Fitting an antibody to a charged helical face of a STAS domain

This site poses a problem of mixed chemistry. Its helices carry glutamates, lysines and an arginine alongside leucine, valine and cysteine, so a binder must cover nonpolar surface while accommodating the charges around it. The target is a STAS domain-containing protein from Desulfobacula sp., and the binder is an antibody Fv. All structures and effects on binding here are predictions, not measurements.

Target: MEPSVSIKDITIKNINGKTVLGPVTSLTHKNCEQLERFFKNLLTKGVVDIVIDMKSVPLLDSCALELLVEMKNQLKKKGSDLIISDMNDVCTDILVCVKLINEFKIISTKKSRL

Starting antibody: VH: EVQLVESGGGLIQPGGSLRLSCAASGLDLDDYKMSWVRQAPGKGLEWVSVIRLLGLTYYADSVKGRFTISRDNSKNTLYLQMNSLRAEDTAVYYCARSDFGLDSWGQGTLVTVSS VL: DIQMTQSPSSLSASVGDRVTITCQASQDVDFILNWYQQKPGKAPKLLIYDASSLHTGVPSRFSGSGSGTDFTFTISSLQPEDIATYYCQQDSFSSSTFGQGTRLEIK

Predicted starting complex, target first:
């Protein structure tokens, strides 16, 4: 387990060889450029196993949607895919409404076998 | 191979309207950010507009309210609708794909706005 | 809007010279700074993206460095085919700005 790094509203952790970006508030135009910069920096370092942890994200706006689609496409060009985890019902409904729910690999870490 | 081919440039009077087209091949337009960049004769590059993957658009202040970027994914074609044209809009207009930077450019189409 | 200022506006150099062009942003643009080459009568070509990453097929004599507000583009050994105008570009989520360009000539 690697130490976490938090810059403003986004944490970065390394968990089991995956880099986990954890926005800690709504993902909107206010922090999309910062998330984009973290992502591009990871790509520059050759990191392609990336998870966006959405458990602390109450809301997405159109800037966030644009960024998530772009991140997915760029990772696919490098032979990987973007994983999104632990979305709430509001963010899930947004993806359904804009017809993007099936475009992402979405997982839940709440359900674990005991 | 990616190819971008602009068309629709020409001579127009101030206040007129013109629509530029950019036909794309070798890529699917909705997988990339697409931009218009212009260059006045003898001058530098000026970014004009971008349409992002889901259709969110942005414009340079110099063209806001007058120009509209759009695309038709069924025709794999990008458009720039230019209204209320001014002499300072005279330029070669390029369409460009953004991946890591603007890595594919068309040949440009000349728009001349003159009395 | 972010302003991008290139220095110098023009320069002449001999084949084999090391050439350096700078680009200064009016505010922090992190790493998102690209460099382009444009030869007369041609569309621009991407050389370097994200400050220092070489675009596919670009010769290794081209390089870039910097972050924040101050960026440098270098040709380690100038070749005759490098006559061109060079542009930096910041590329943010909602806007983009090019520098004014640097015209490079061979003595």
């Amino acid at each position: 387990m690697e130490p976490s790094v938090s810059i403003k509203d986004i944490t970065i952790k390394n968990i089991n060889g995956k880099t986990v970006l954890g926005p800690v508030t709504s993902l909107t135009h206010k922090n999309c450029e910062q998330l984009e910069r973290f992502f591009k920096n990871l790509l520059t370092k050759g990191v392609v196993d990336i998870v966006i942890d959405m458990k602390s994200v109450p809301l997405l706006d159109s800037c966030a949607l644009e960024l998530l689609v772009e991140m997915k496409n760029q990772l696919k060009k490098k032979g990987s895919d973007l994983i999104i985890s632990d979305m709430n019902d509001v963010c899930t409904d947004i993806l359904v409404c804009v017809k993007l729910i099936n475009e992402f690999k979405i997982i839940s870490t709440k359900k674990s076998r005991l | 191979e990616v190819q971008l081919v602009e068309s629709g440039g020409g001579l127009i009077q101030p206040g007129g309207s013109l629509r530029l087209s950019c036909a794309a091949s070798g890529l699917d337009l909705d997988d990339y950010k697409m931009s218009w960049v212009r260059q006045a004769p003898g001058k530098g590059l000026e970014w004009v507009s971008v349409i992002r993957l889901l259709g969110l658009t942005y414009y340079a202040d110099s063209v806001k309210g007058r120009f509209t970027i759009s695309r038709d994914n069924s025709k794999n074609t990008l458009y720039l609708q230019m209204n209320s044209l001014r002499a300072e809009d005279t330029a070669v207009y390029y369409c460009a794909r953004s991946d890591f930077g603007l890595d594919s450019w068309g040949q440009g189409t000349l728009v001349t706005v003159s009395s | 809007d972010i302003q991008m200022t290139q220095s110098p506006s023009s320069l002449s150099a001999s084949v084999g010279d090391r050439v350096t062009i700078t680009c200064q942003a009016s505010q922090d643009v992190d790493f998102i700074l690209n460099w382009y080459q444009q030869k007369p009568g041609k569309a621009p070509k991407l050389l370097i993206y994200d400050a220092s990453s070489l675009h596919t097929g670009v010769p290794s004599r081209f390089s870039g460095s910097g972050s924040g507000t101050d960026f440098t583009f270098t040709i380690s050994s100038l070749q005759p085919e490098d006559i061109a105008t060079y542009y930096c570009q910041q590329d943010s989520f909602s806007s983009s700005t090019f520098g004014q360009g640097t015209r490079l000539e061979i003595k």

Numbering runs sequentially along each chain rather than following an antibody scheme. At the start, heavy-chain CDR-H2 sits around target E66, CDR-H3 reaches target Q74 and K77, and light-chain CDR-L1 lies along target R37, K40 and N41. Each design is compared with the working design, the best so far.

With heavy-chain L53→F and light-chain S52→I, the predicted interaction is essentially preserved. F53 keeps the leucine's backbone hydrogen bond to target E66 and its packing on V69 and E70, while I52 finds no lasting contact. Some packing on target E33, K40 and E70 disappears elsewhere. The starting antibody remains the working design.

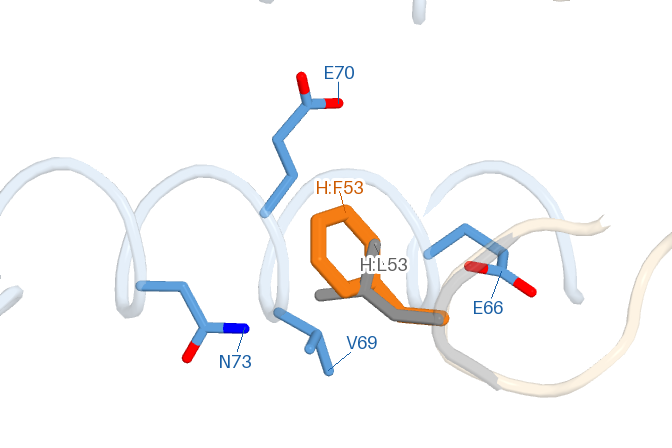
Heavy-chain L53→F beside target E66, V69 and E70, with the old side chain gray, the new one orange and target residues blue. Only one of the repeated predictions is pictured each time, with dashes for its possible hydrogen bonds; only those that persist from model to model count as bonds in the text.

With heavy-chain L54→F and D99→R, the modelled grip loosens sharply. No reliable binding geometry emerges. L54 normally nestles against target L65, E66, V69 and L100, and D99 forms a salt bridge with target K77. A ring may crowd the first site and arginine may repel the lysine, but the effects cannot be separated.

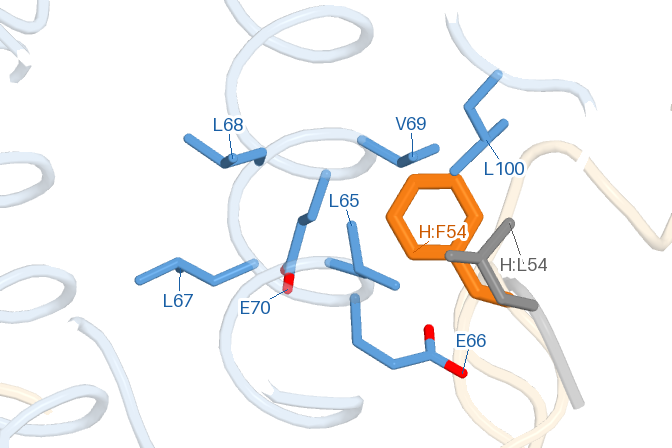
Heavy-chain L54→F laid onto the earlier pose, near target L65, E66, V69 and L100.

Light-chain V29→A with F93→E is predicted to be highly unfavorable, leaving the antibody's placement uncertain. V29 hydrogen-bonds to target R37 through backbone, which alanine could also do. F93, in CDR-L3, rests on target E33 and C63, so a glutamate there plausibly sacrifices packing and brings like charges together.

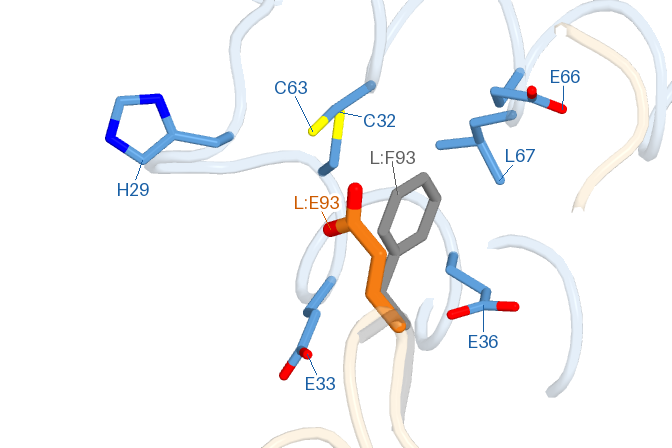
Light-chain F93→E laid onto the earlier pose, near target E33, E36 and C63.

Light-chain D28→W with V29→W greatly weakens the computed interaction, and no dependable pose results. D28 only grazes target R37, while V29 supplies the backbone bond to it. Adjacent tryptophans may be more than this stretch of CDR-L1 can hold without changing shape.

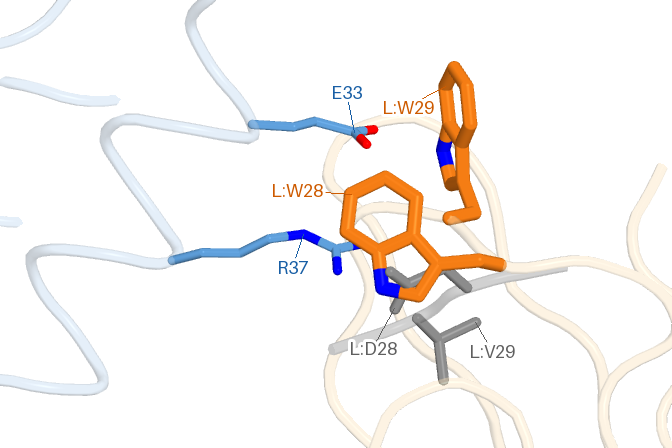
Light-chain D28→W and V29→W laid onto the earlier pose, near target E33 and R37.

With heavy-chain D31→S and light-chain S92→L, the expected grip is far looser and the complex is poorly defined. D31, in CDR-H1, makes a backbone hydrogen bond to target N73, and S92 merely brushes target E33. These modest contacts do not explain so large a loss.

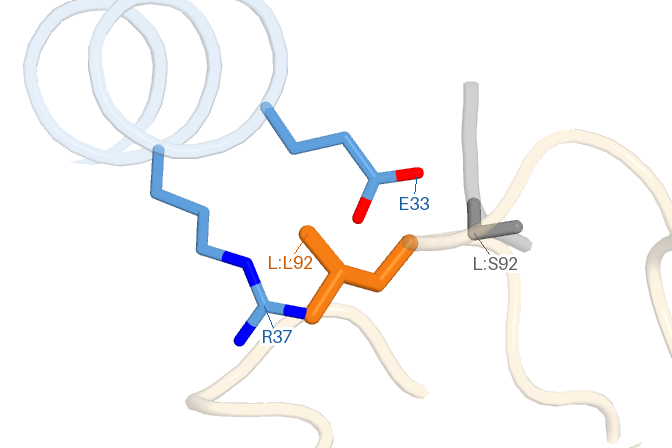
Light-chain S92→L laid onto the earlier pose, near target E33 and R37.

Heavy-chain R52→T with light-chain F31→V is strongly unfavorable for predicted binding, with no trustworthy pose. R52 lies against target E66 and pairs with E70, while F31 covers target N41. Both replacements are short and beta-branched and may fail to reach those surfaces, though either could be responsible.

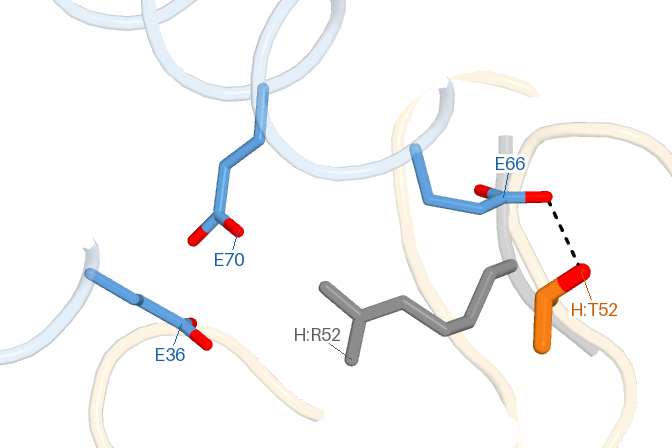
Heavy-chain R52→T near target E36, E66 and E70.

With heavy-chain L54→I and light-chain S92→R, the modelled interaction is much weaker, and the antibody has no clear placement. Isoleucine branches closer to the backbone than leucine, which could spoil the fit against target L65, V69 and L100. Arginine might seem suited to nearby target E33, but its bulk could equally be at fault.

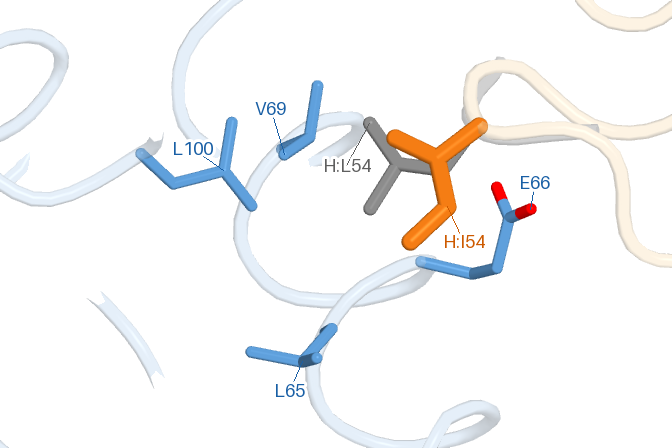
Heavy-chain L54→I laid onto the earlier pose, near target L65, E66, V69 and L100.

With light-chain I32→M and S52→I, the predicted grip tightens. Where I32 touches target K40, M32 lies against E36 and R37, and the previously idle position 52 in CDR-L2 now meets target T44. Flexible methionine probably suits the hydrocarbon stems of charged side chains, though neither substitution can take sole credit. Heavy-chain D99 and light-chain D28 gain backbone bonds to target Q74 and R37, respectively, and heavy-chain F100 reaches target K77, while heavy-chain L53 leaves target E70. Both substitutions enter the working design.

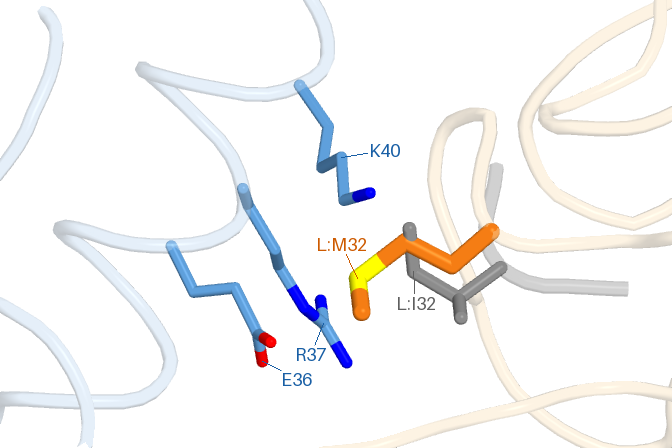
Light-chain I32→M beside target E36, R37 and K40.

Heavy-chain R52→M is about neutral for computed binding. Methionine keeps the packing on target E66 but gives up the salt bridge to E70. Light-chain D28 gains a salt bridge to target R37, while some packing on target S62 and E33 goes. The arginine's charge appears dispensable, but the working design stays unchanged.

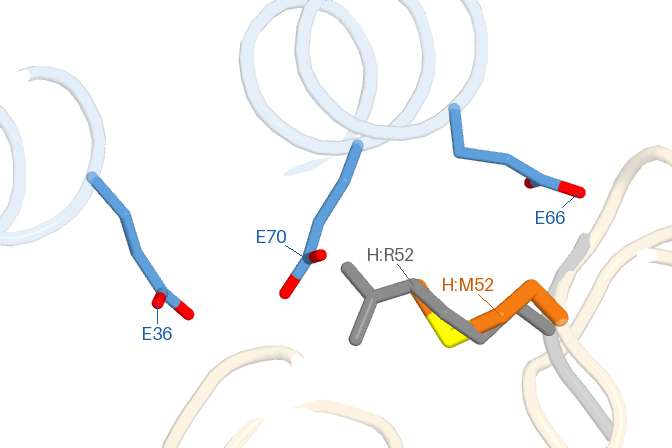
Heavy-chain R52→M near target E36, E66 and E70.

With heavy-chain L53→F alone, the predicted interaction weakens greatly. The antibody adopts a different pose, with F53 against target E36 and K40 in place of the leucine's contacts with E66 and V69. The ring was accommodated in the first design, so its fit seems to depend on the surrounding sequence.

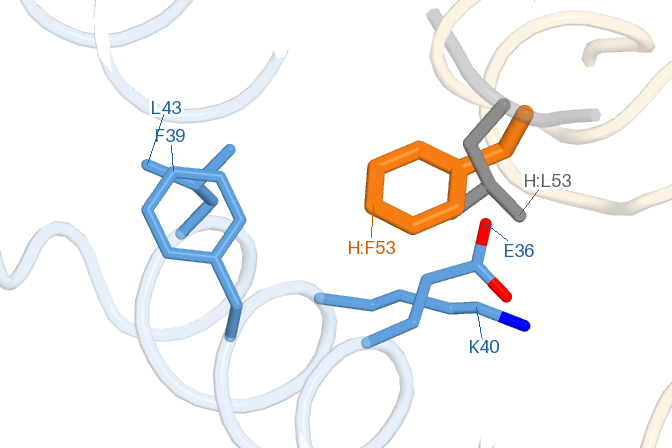
Heavy-chain L53→F with the old binder laid onto the new pose, near target E36, F39, K40 and L43.

With heavy-chain L53→F and light-chain F93→L, the modelled grip slackens severely, and no credible pose remains. In the working design F93 spans target E33, C63, E66 and L67, which a leucine may be too small to cover. L53→F is already damaging on this background, however, so the leucine's share is unclear.

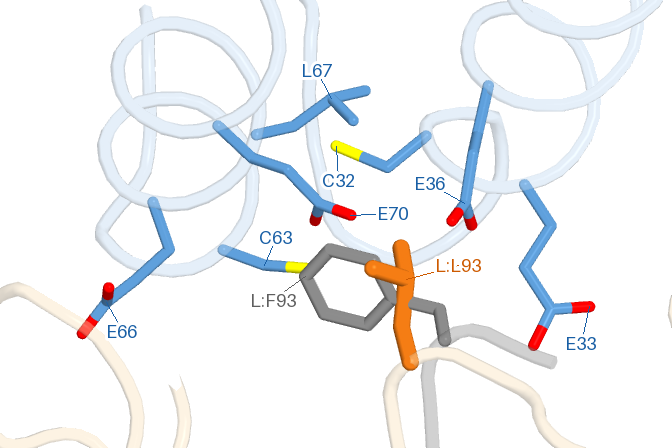
Light-chain F93→L near target E33, C63, E66 and L67.

Light-chain F93→L by itself is predicted to be very unfavorable. Leucine touches target C32, E33 and E36 but loses C63, E66 and L67. Heavy-chain L53 regains target E70 without making up the deficit. The broad ring seems necessary to bridge the two helices.

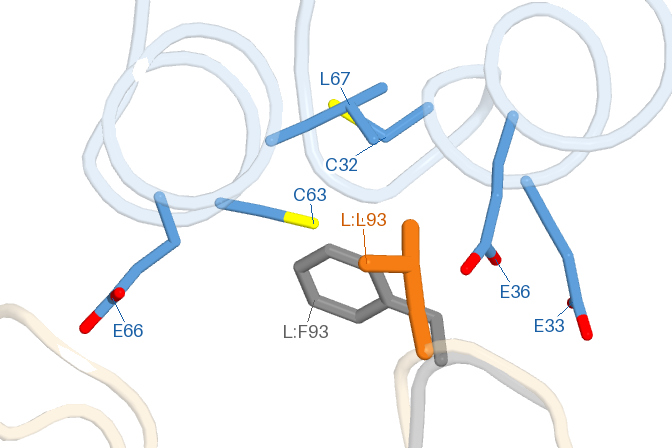
Light-chain F93→L among target C32, E33, E36, C63, E66 and L67.

With heavy-chain R52→M and L53→F together, the computed interaction strengthens. M52 stays on target E66 without the E70 salt bridge, and F53 retains the backbone bond to E66 while extending its packing from V69 to E70. Light-chain D28 pairs with target R37, light-chain F93 trades target E66 for C32, and heavy-chain L56 leaves target S62. Separately, these substitutions are neutral and damaging on the same background, so the gain belongs to the pair. Releasing E70 from the arginine may let the ring settle there. Both join the working design.

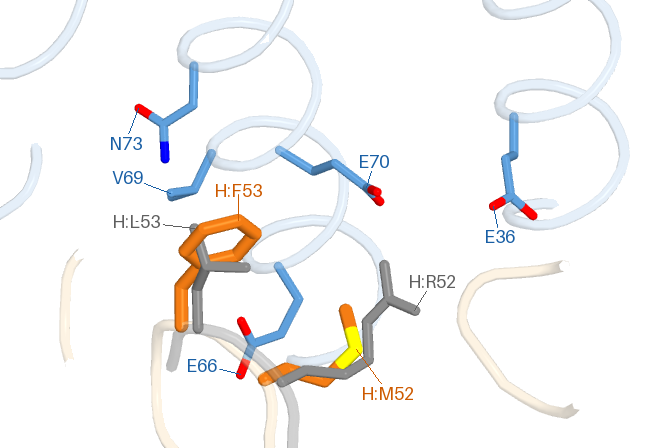
Heavy-chain R52→M and L53→F near target E66, V69 and E70.

With heavy-chain L54→Y, the expected grip loosens drastically, and no convincing placement is found. This substitution isolates the position, suggesting that the hollow formed by target L65, E66, V69 and L100 cannot take a long ring with a polar tip. The earlier phenylalanine and isoleucine designs, although each has a second change, agree with a close fit to leucine.

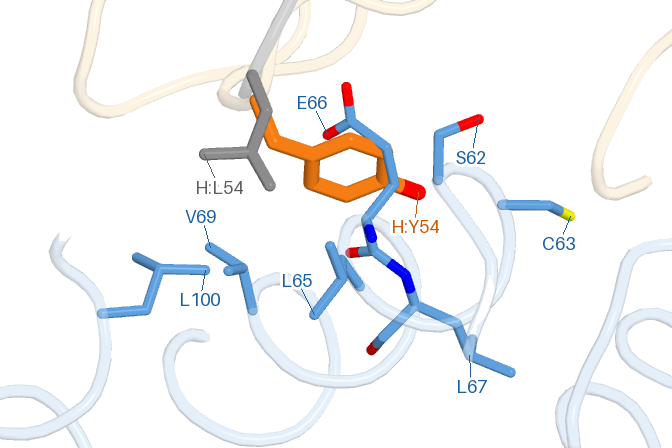
Heavy-chain L54→Y laid onto the earlier pose, near target L65, E66, V69 and L100.

Light-chain Y49→D is markedly unfavorable for predicted binding. This framework tyrosine hydrogen-bonds to target K78, whereas aspartate makes no lasting contact despite its complementary charge, probably because it is too short. Heavy-chain K33, D99 and F100 also lose contacts with target E70, Q74 and K77, respectively, hinting that the tyrosine helps seat the neighboring loops.

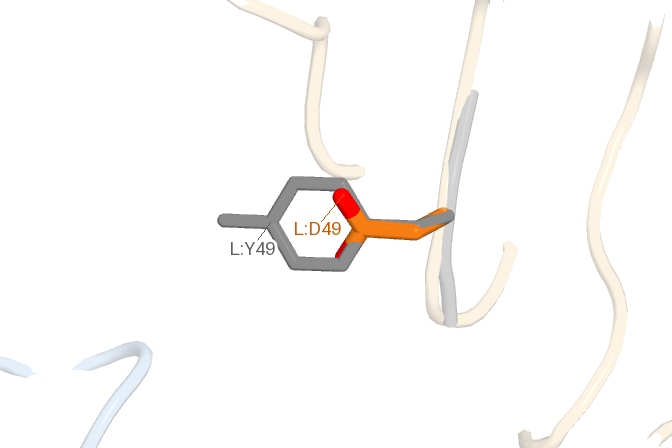
Light-chain Y49→D with the old binder laid onto the new pose, where no target residue is close enough to be drawn.

With light-chain D30→G, the modelled interaction becomes stronger. The aspartate's salt bridge with target R37 disappears, and glycine only skims that residue, so the contacts do not explain the gain. An exposed ion pair may be worth little, and glycine may let CDR-L1 relax. G30 is carried into the working design.

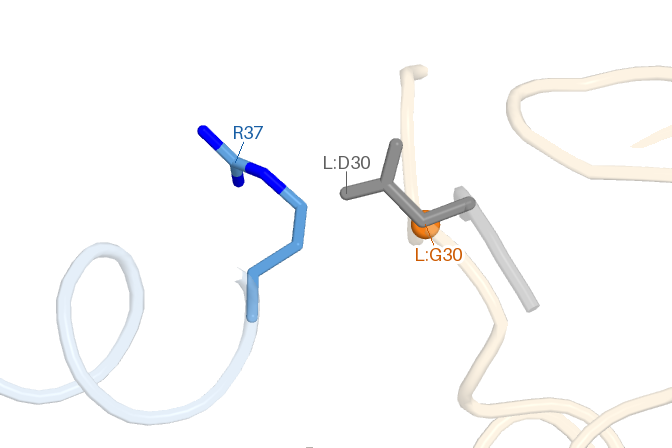
Light-chain D30→G beside target R37.

With light-chain D28→L, the predicted grip neither tightens nor loosens appreciably. D28 by now only grazes target R37, and leucine rests against it more fully, apparently to little benefit at this edge of the interface. The working design keeps D28.

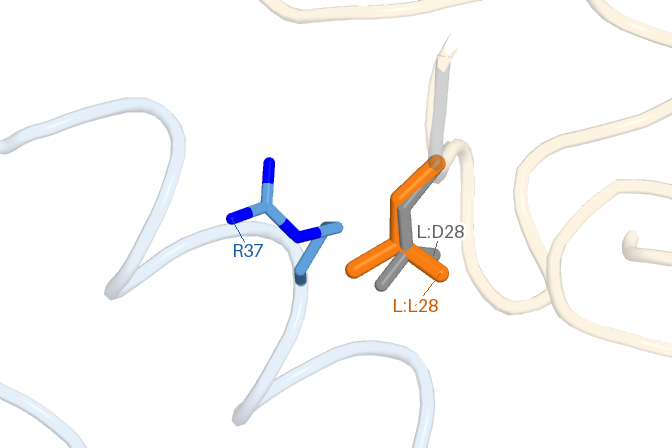
Light-chain D28→L beside target R37.

The best design overall combines heavy-chain R52→M and L53→F with light-chain D30→G, I32→M and S52→I. It is predicted to bind far better than the starting antibody, and its interface is modelled with confidence.

Final antibody: VH: EVQLVESGGGLIQPGGSLRLSCAASGLDLDDYKMSWVRQAPGKGLEWVSVIMFLGLTYYADSVKGRFTISRDNSKNTLYLQMNSLRAEDTAVYYCARSDFGLDSWGQGTLVTVSS VL: DIQMTQSPSSLSASVGDRVTITCQASQDVGFMLNWYQQKPGKAPKLLIYDAISLHTGVPSRFSGSGSGTDFTFTISSLQPEDIATYYCQQDSFSSSTFGQGTRLEIK

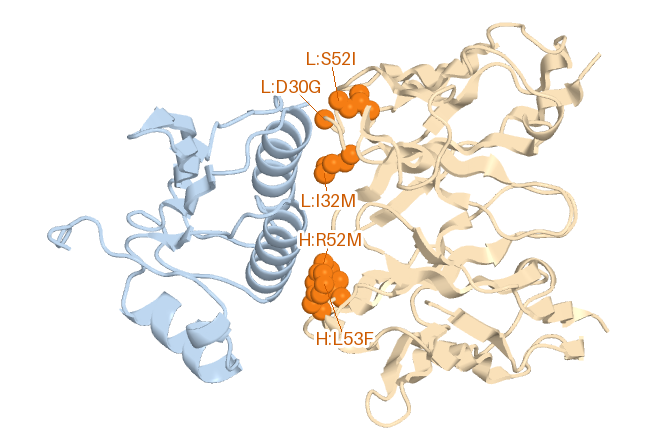
The whole final complex, with the target pale blue, the binder pale orange and side chains that differ from the start as orange spheres.

The predictions favor a heavy-chain CDR-H2 whose residues 53 to 56 make backbone hydrogen bonds with target E66, with leucine at 54 against target L65, V69 and L100, and methionine at 52 paired with phenylalanine at 53. Heavy-chain F100 covers target L43, Q74, K77 and K78. On the light chain, they favor phenylalanine at 93 reaching target C63, tyrosine at 49 reaching target K78, and glycine at 30. Light-chain F31, M32 and I52 supply nonpolar cover along the target helix from E36 to K45.

The final model has salt bridges from heavy-chain K33 to target E70, heavy-chain D99 to target K77 and light-chain D50 to target K40, though none is tested alone. Those from heavy-chain 52 and light-chain 30 appear expendable. The predictions argue against aromatic bulk at heavy-chain 54, smaller or acidic replacements for light-chain Y49 and F93, and phenylalanine at heavy-chain 53 without its methionine neighbor. Paired tryptophans at light-chain 28 and 29 also fare badly, as do both designs that enlarge light-chain S92, although other substitutions cloud those two results.